Designing a minibinder against a HotDog ACOT-type domain

The site on this HotDog ACOT-type domain-containing protein poses a mixed chemical problem. An exposed strand offers backbone hydrogen bonds, a neighboring helix begins with two glycines, and aromatic and acidic side chains lie around them. A binder must cover the greasy surface while giving partners to the polar groups it buries.

Target sequence: MRFLSRRLVMPNDLNYANALFGGRALEWIDEEAAMYAICQLGTNSLVTKHIGEISFESPALQGDIVEFGLEIKAVGKSSITVSCLVRNKATKKTICLADDIVFVQVDPVTRLPMPHGKNIELLKTQTEEELQTLNMLKSDQG

Starting binder, 71 residues: SRHRMRGVDFEPPPDLRPGEAVVQEERDPAGAPVVLRIERHPDRNELVVDFQKLDPAGRLVTIVRRFPLPS

Predicted starting complex, target first:
Amino acid sequence: MRFLSRRLVMPNDLNYANALFGGRALEWIDEEAAMYAICQLGTNSLVTKHIGEISFESPALQGDIVEFGLEIKAVGKSSITVSCLVRNKATKKTICLADDIVFVQVDPVTRLPMPHGKNIELLKTQTEEELQTLNMLKSDQG
Amino acid sequence: SRHRMRGVDFEPPPDLRPGEAVVQEERDPAGAPVVLRIERHPDRNELVVDFQKLDPAGRLVTIVRRFPLPS
Repeated sequence: MRFLSRRLVMPNDLNYANALFGGRALEWIDEEAAMYAICQLGTNSLVTKHIGEISFESPALQGDIVEFGLEIKAVGKSSITVSCLVRNKATKKTICLADDIVFVQVDPVTRLPMPHGKNIELLKTQTEEELQTLNMLKSDQG
Repeated sequence: SRHRMRGVDFEPPPDLRPGEAVVQEERDPAGAPVVLRIERHPDRNELVVDFQKLDPAGRLVTIVRRFPLPS
């Protein structure tokens, strides 16, 4: 699981109890998970098929920095399932887990599901190649 | 009475416009108070519902869910 993105909880993000709106957090989760899925599949023609109900284990408060941990859970013919762990960056305390975010690749004209040509093993291979490139760049600095 | 979340039935106002939200007070099956913030999504044909109540220890329980709307 990789924590690559963060958001600052601002006054306009708060409910009547001075905690992050569940709907606002859900919007952030959908956006972060979608960007992750786009990068993994190499396509921008994705639709969110499903986001499950999300329970908050702890509130996010004004001034908190929340971070998004993303992981691939499953890969179908036209679909990808992602989990998103939202936690407080400073304390590492879990805010919520969205464990069943499903995206489907669609034909941009017909909007019908379209195979993406990936599977879990191919995505593992792509990740290994990306890590190798990063290691080469880091060693070049030094 | 068209939607249900955690044992609570609710119906948004018929005049709720995209991007608008309302707060409704409801009761769970045990009779405990629940606050729902019901937002009609600005772009998708769906509701985004924040479900909030106090647990027996007085802590705020927050749950969020999307409800697709019929066309």

Structures and outcomes alike are computed rather than measured, so every claim about binding is a prediction from a modeled interface. Each variant is made from and compared with the parent, the best design so far. All substitutions are in the binder.

Q: Binder R37 rests on target F21, D50 hydrogen-bonds to the backbone of target G22 and G23, and R66 touches target L26 and forms a salt bridge with target D30. What do R37V, D50E and R66D do together?

A: The variant scores far below the parent, with no reliable pose. Aspartate at 66 may repel target D30, but any of the three substitutions could be responsible.

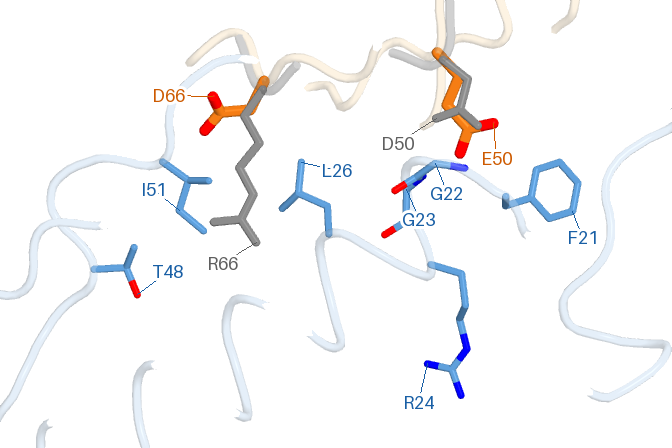
D50E and R66D overlaid on the parent's pose near target G22, G23 and L26, with old side chains gray, new ones orange and target residues blue. The close-ups each come from a single predicted structure, whose polar contacts are dashed; the text counts only contacts that most of the models share.

Q: What about R37G alone, at the strand position that lies against target F21?

A: It also scores far below the parent, and its placement is uncertain. Glycine removes the side chain that covers the ring and probably loosens the binder's strand too.

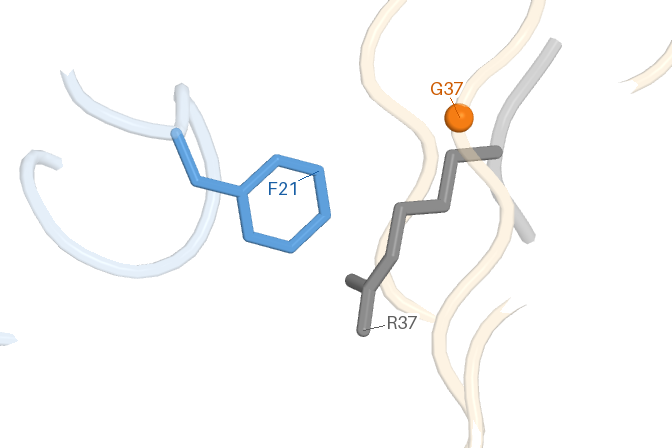
R37G beside target F21.

Q: Binder H3, in the first strand, has no consistent contact with the target. How does H3F fare?

A: It scores about level with the parent and is not kept. Phenylalanine makes no lasting contact either, which likely explains the indifference.

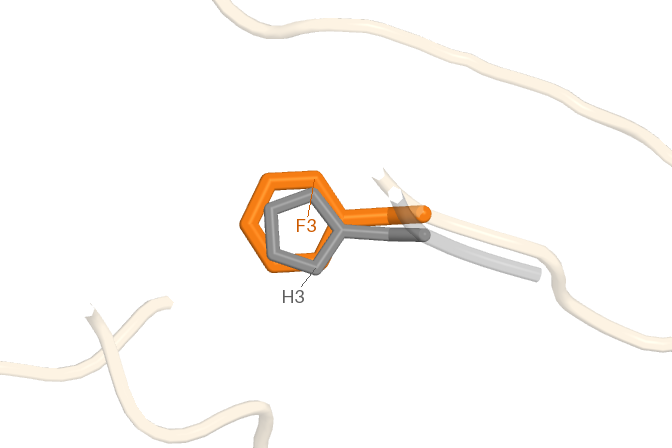
H3F, with no target residue close enough to draw.

Q: Binder loop residue R6 pairs with target E53 and hydrogen-bonds to target S55. What follows from R6L, together with D50E at the target's glycines and R66V by target L26 and D30?

A: The result falls far below the parent, without a dependable pose. Two salt bridges become impossible, and the longer glutamate may overshoot the glycine backbone, though these effects cannot be separated.

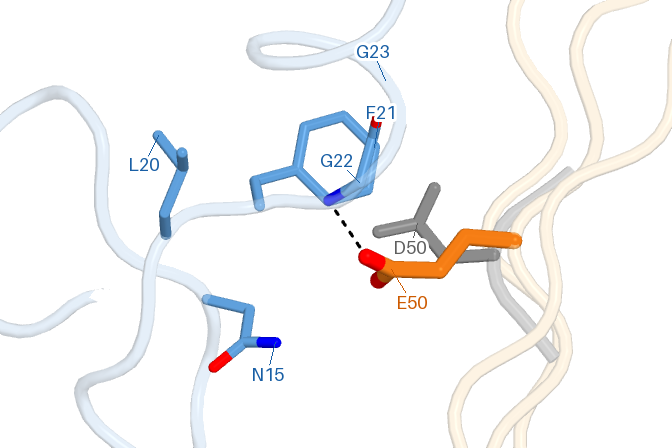
D50E near target F21, G22 and G23.

Q: How does R6N, by itself, change the position that meets target E53 and S55?

A: It scores below the parent, and the model cannot place it with confidence. Asparagine can hydrogen-bond, but it lacks the charge and probably the reach to engage target E53 as arginine does.

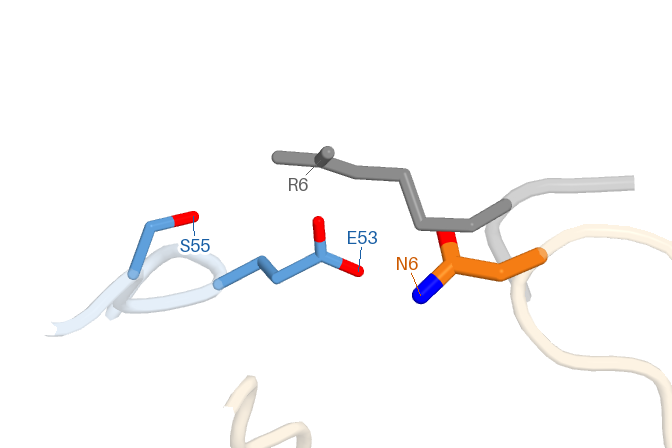
R6N near target E53 and S55.

Q: And R6F, facing the same two target residues?

A: This one lands far below the parent, again with no settled pose. A nonpolar ring offers little to a carboxylate or a hydroxyl. Both single substitutions suggest that this position needs a long, positive hydrogen-bond donor.

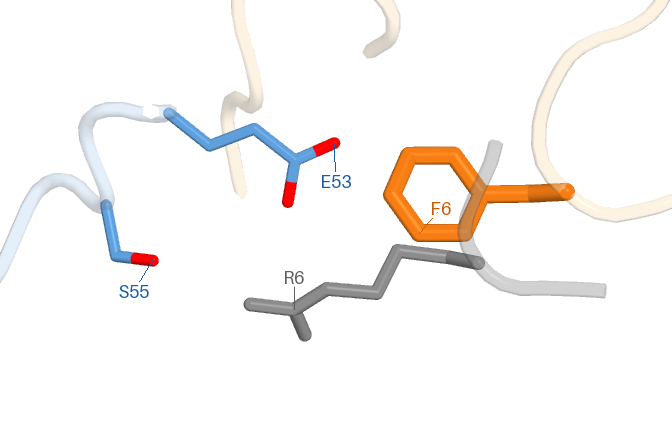
R6F near target E53 and S55.

Q: Binder R6 pairs with target E53, L60 grazes target A17, and R66 meets target L26 and D30. What is the effect of R6K, L60R and R66W?

A: Together they score far below the parent and yield no trustworthy pose. Lysine keeps the charge at 6, while tryptophan trades the charge at 66 for bulk. That trade may hurt, but nothing here isolates it.

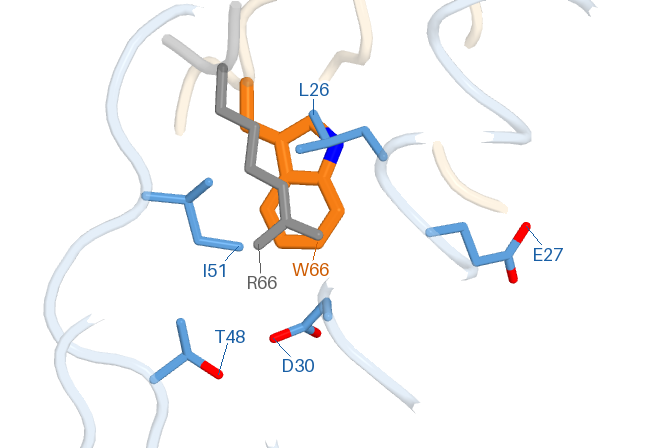
R66W near target L26, E27 and D30.

Q: In the binder's sixth strand, T62 packs against target F56 and shares a backbone hydrogen bond with it, R65 touches target E53, and R66 meets target L26 and D30. How do T62W, R65N and R66M fare?

A: The variant scores below the parent, with its pose in doubt. Tryptophan may crowd the interface and two positive charges disappear, so the cause remains open.

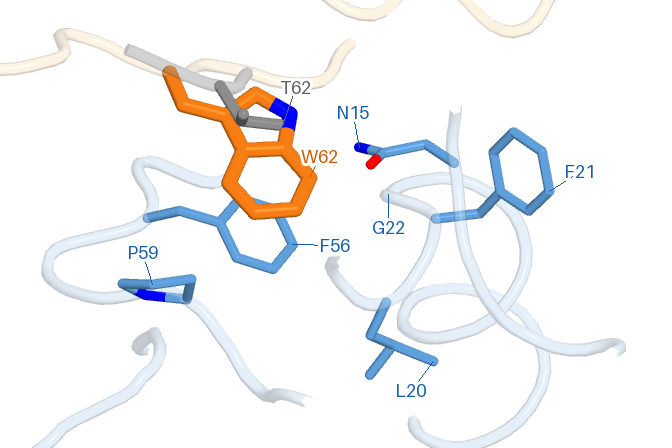
T62W near target F21, G22 and F56.

Q: What does T62L alone do at the position against target F56?

A: It scores above the parent and takes its place. Leucine keeps both the backbone hydrogen bond and the packing on target F56. The partner is unchanged, but a larger, wholly nonpolar side chain probably suits the ring better than threonine does.

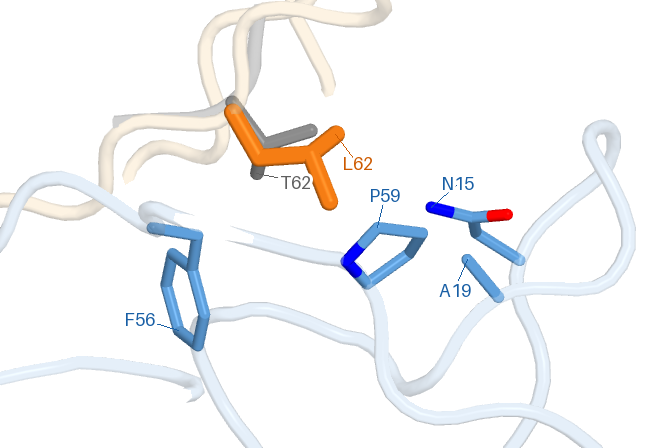
T62L near target F56 and P59.

Q: In this parent, binder L60 only brushes target A19. What comes of L60Q?

A: The variant scores above the parent and is carried forward. Glutamine lightly touches target Y16 and A17, too little to explain the gain. A polar side chain may simply suit this edge of the interface.

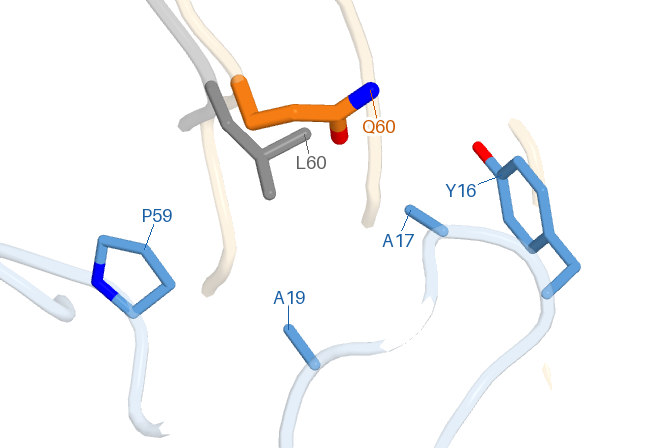
L60Q near target Y16, A17 and A19.

Q: Binder M5 skims target E53, loop residue P42 has no regular contact, and Q52 hydrogen-bonds to target N15 while resting on target Y16. What happens with M5Y, P42R and Q52V?

A: This combination scores above the parent and becomes the new one. Y5 packs on and hydrogen-bonds to target E53, R42 forms a salt bridge with target E27, and V52 still covers target Y16. Binder Q60 now supplies the hydrogen bond to target N15. Meanwhile binder R6 loses its bond to target S55, and R66 its salt bridge with target D30. The new contacts seem to outweigh the losses, though no single substitution can be credited.

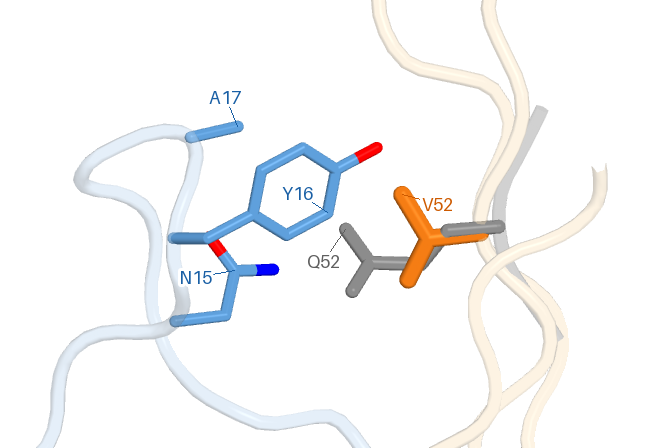
Q52V near target N15, Y16 and A17.

Q: Binder V23 makes no stable contact, I63 lies on target E53 and S55, and R65 now has a salt bridge with target E53. What do V23E, I63T and R65G bring?

A: They score above the parent, and all three are kept. T63 retains the packing and adds a hydrogen bond to target E53, binder E23 just reaches target F21, and G65 has no persistent contact. With binder Y5, R6 and T63 all engaging target E53, R65 may be redundant, but the gain belongs to the set.

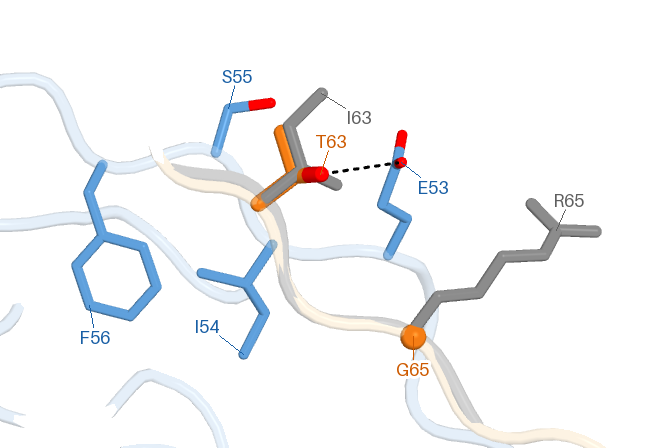
I63T and R65G near target E53, I54 and S55.

Q: Binder Y5 bonds to target E53, and L62 packs on target G22 and F56. V64 sits among target G22, L26, I54 and F56, with a backbone hydrogen bond to I54. How do Y5P, L62N and V64F fare?

A: The variant drops far below the parent and has no convincing pose. Proline removes a hydrogen-bonding side chain, asparagine puts a polar group against a ring, and phenylalanine may overfill the space at 64. Any of these could contribute.

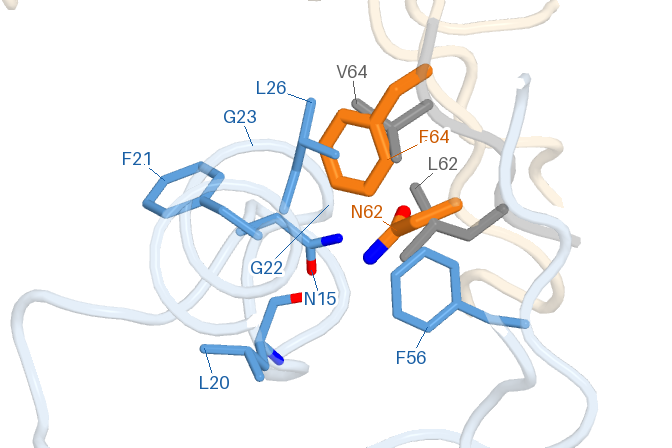
V64F and L62N overlaid on the parent's pose near target G22, L26 and F56.

Q: Binder T63 hydrogen-bonds to target E53 and packs on it and on target S55. What does T63F do?

A: It scores far below the parent, with no clear placement. Isoleucine served here earlier without a hydroxyl, so the lost hydrogen bond is unlikely to be the whole reason. The ring may be too bulky, or the position may prefer a beta-branched residue.

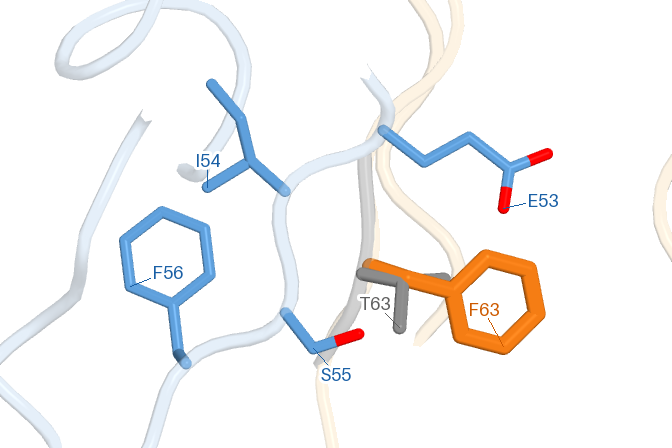
T63F near target E53 and S55.

Q: Binder R37 lies on target F21, R42 pairs with target E27, and K53 grazes target Y16. What follows from R37F, R42H and K53L?

A: The variant ends up far below the parent, its pose unresolved. All three substitutions remove positive charge, and histidine is a poor salt-bridge partner for target E27. Whether a ring at 37 could suit target F21 is left undecided.

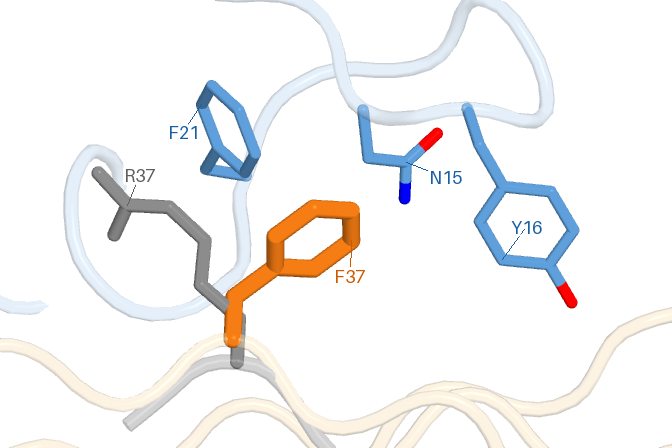
R37F overlaid on the parent's pose near target Y16 and F21.

Q: What is the effect of V64A, in the hollow formed by target G22, L26, I54 and F56?

A: It scores far below the parent and cannot be placed reliably. Alanine can still make backbone hydrogen bonds, but it probably leaves a cavity and favors the strand less.

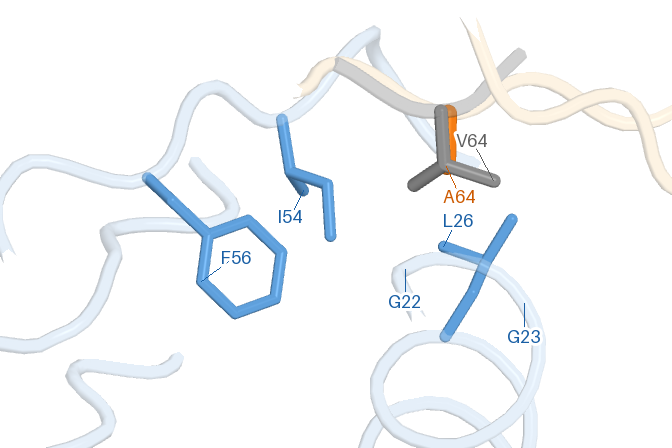
V64A near target G22, L26, I54 and F56.

Q: Binder R66 now packs only on target L26, while binder R44 pairs with target D30. How does R66E fare?

A: Its score is far below the parent's, with no dependable pose. Glutamate likely brings negative charge too close to target D30 and packs less well on L26. Arginine seems useful here even without its salt bridge.

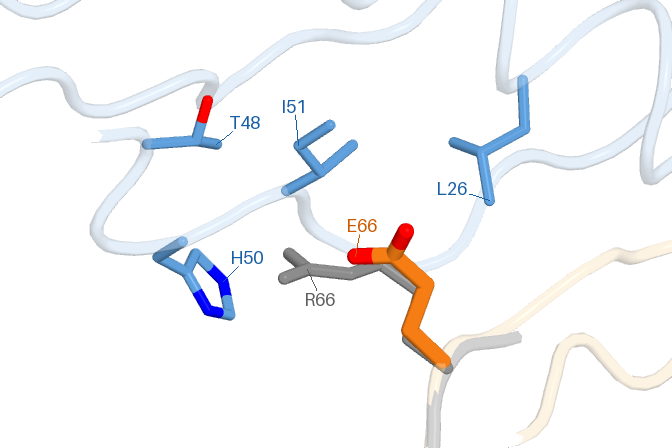
R66E near target L26, T48 and H50.

Q: Binder R44 pairs with target D30, V48 rests on target L26, and V64 occupies the hollow beside target I54 and F56. What do R44K, V48L and V64T do?

A: These score far below the parent, and the pose is uncertain. Each looks conservative, yet lysine offers fewer hydrogen bonds, leucine needs more room, and threonine adds polarity. Their shares cannot be assigned from this variant.

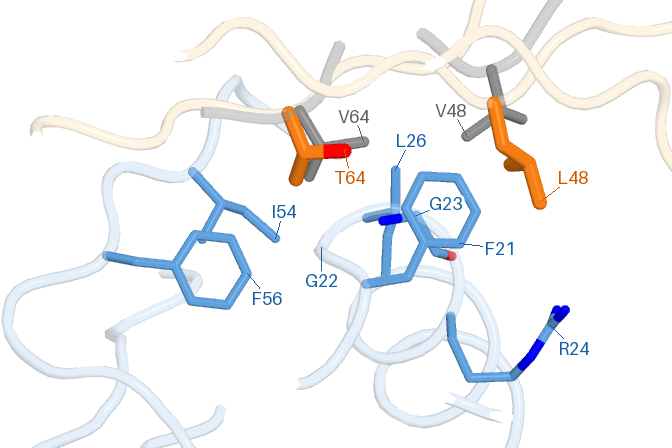
V64T and V48L near target G23, L26, I54 and F56.

Q: What about V64T alone, against target G22, L26, I54 and F56?

A: It too scores far below the parent and lacks a reliable pose, so it could account for the previous result. Threonine nearly matches valine in shape, which points to the cost of burying a hydroxyl among nonpolar groups. With V64A, this suggests that both size and hydrophobicity matter.

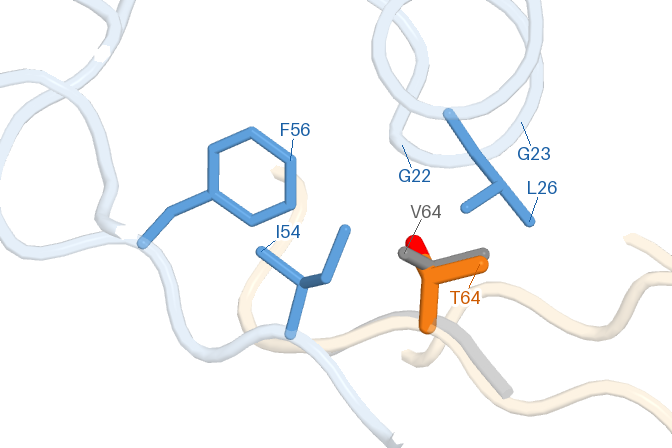
V64T overlaid on the parent's pose near target L26, I54 and F56.

The best design carries M5Y, V23E, P42R, Q52V, L60Q, T62L, I63T and R65G. It scores far above the starting binder, and its interface is predicted with confidence.

Final sequence: SRHRYRGVDFEPPPDLRPGEAVEQEERDPAGAPVVLRIERHRDRNELVVDFVKLDPAGRQVLTVGRFPLPS

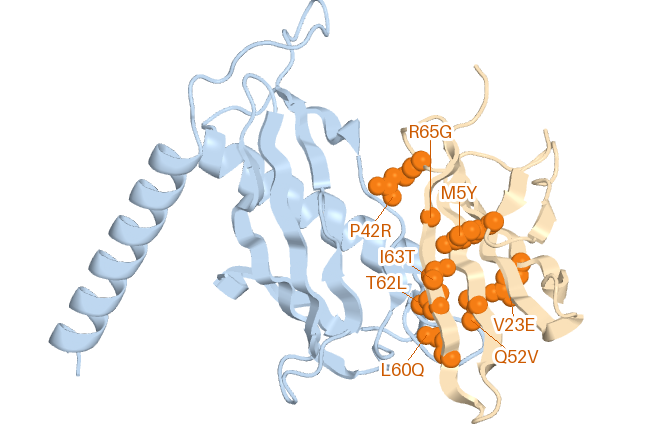
The final complex, with the target pale blue, the binder pale orange and side chains that differ from the start as orange spheres.

The predictions favor a binder strand that pairs with the backbone of target I54 and F56, with valine at binder 64 and leucine at 62 covering the nonpolar surface. Binder V48 and R66 pack on target L26, V35 and V52 on target Y16, and R37 on target F21. Binder D50 meets the backbone of target G22 and G23, although it was never changed alone.

Around this core, the predictions favor hydrogen-bond donors and positive charge: binder R6, Y5 and T63 for target E53, R42 for target E27, R44 for target D30, and Q60 for target N15. Of these, R6 has the clearest support from single substitutions. The things to avoid are a smaller or polar residue at binder 64, a bulky ring at 63, an acid at 66, glycine at 37 and loss of the long, charged side chain at 6.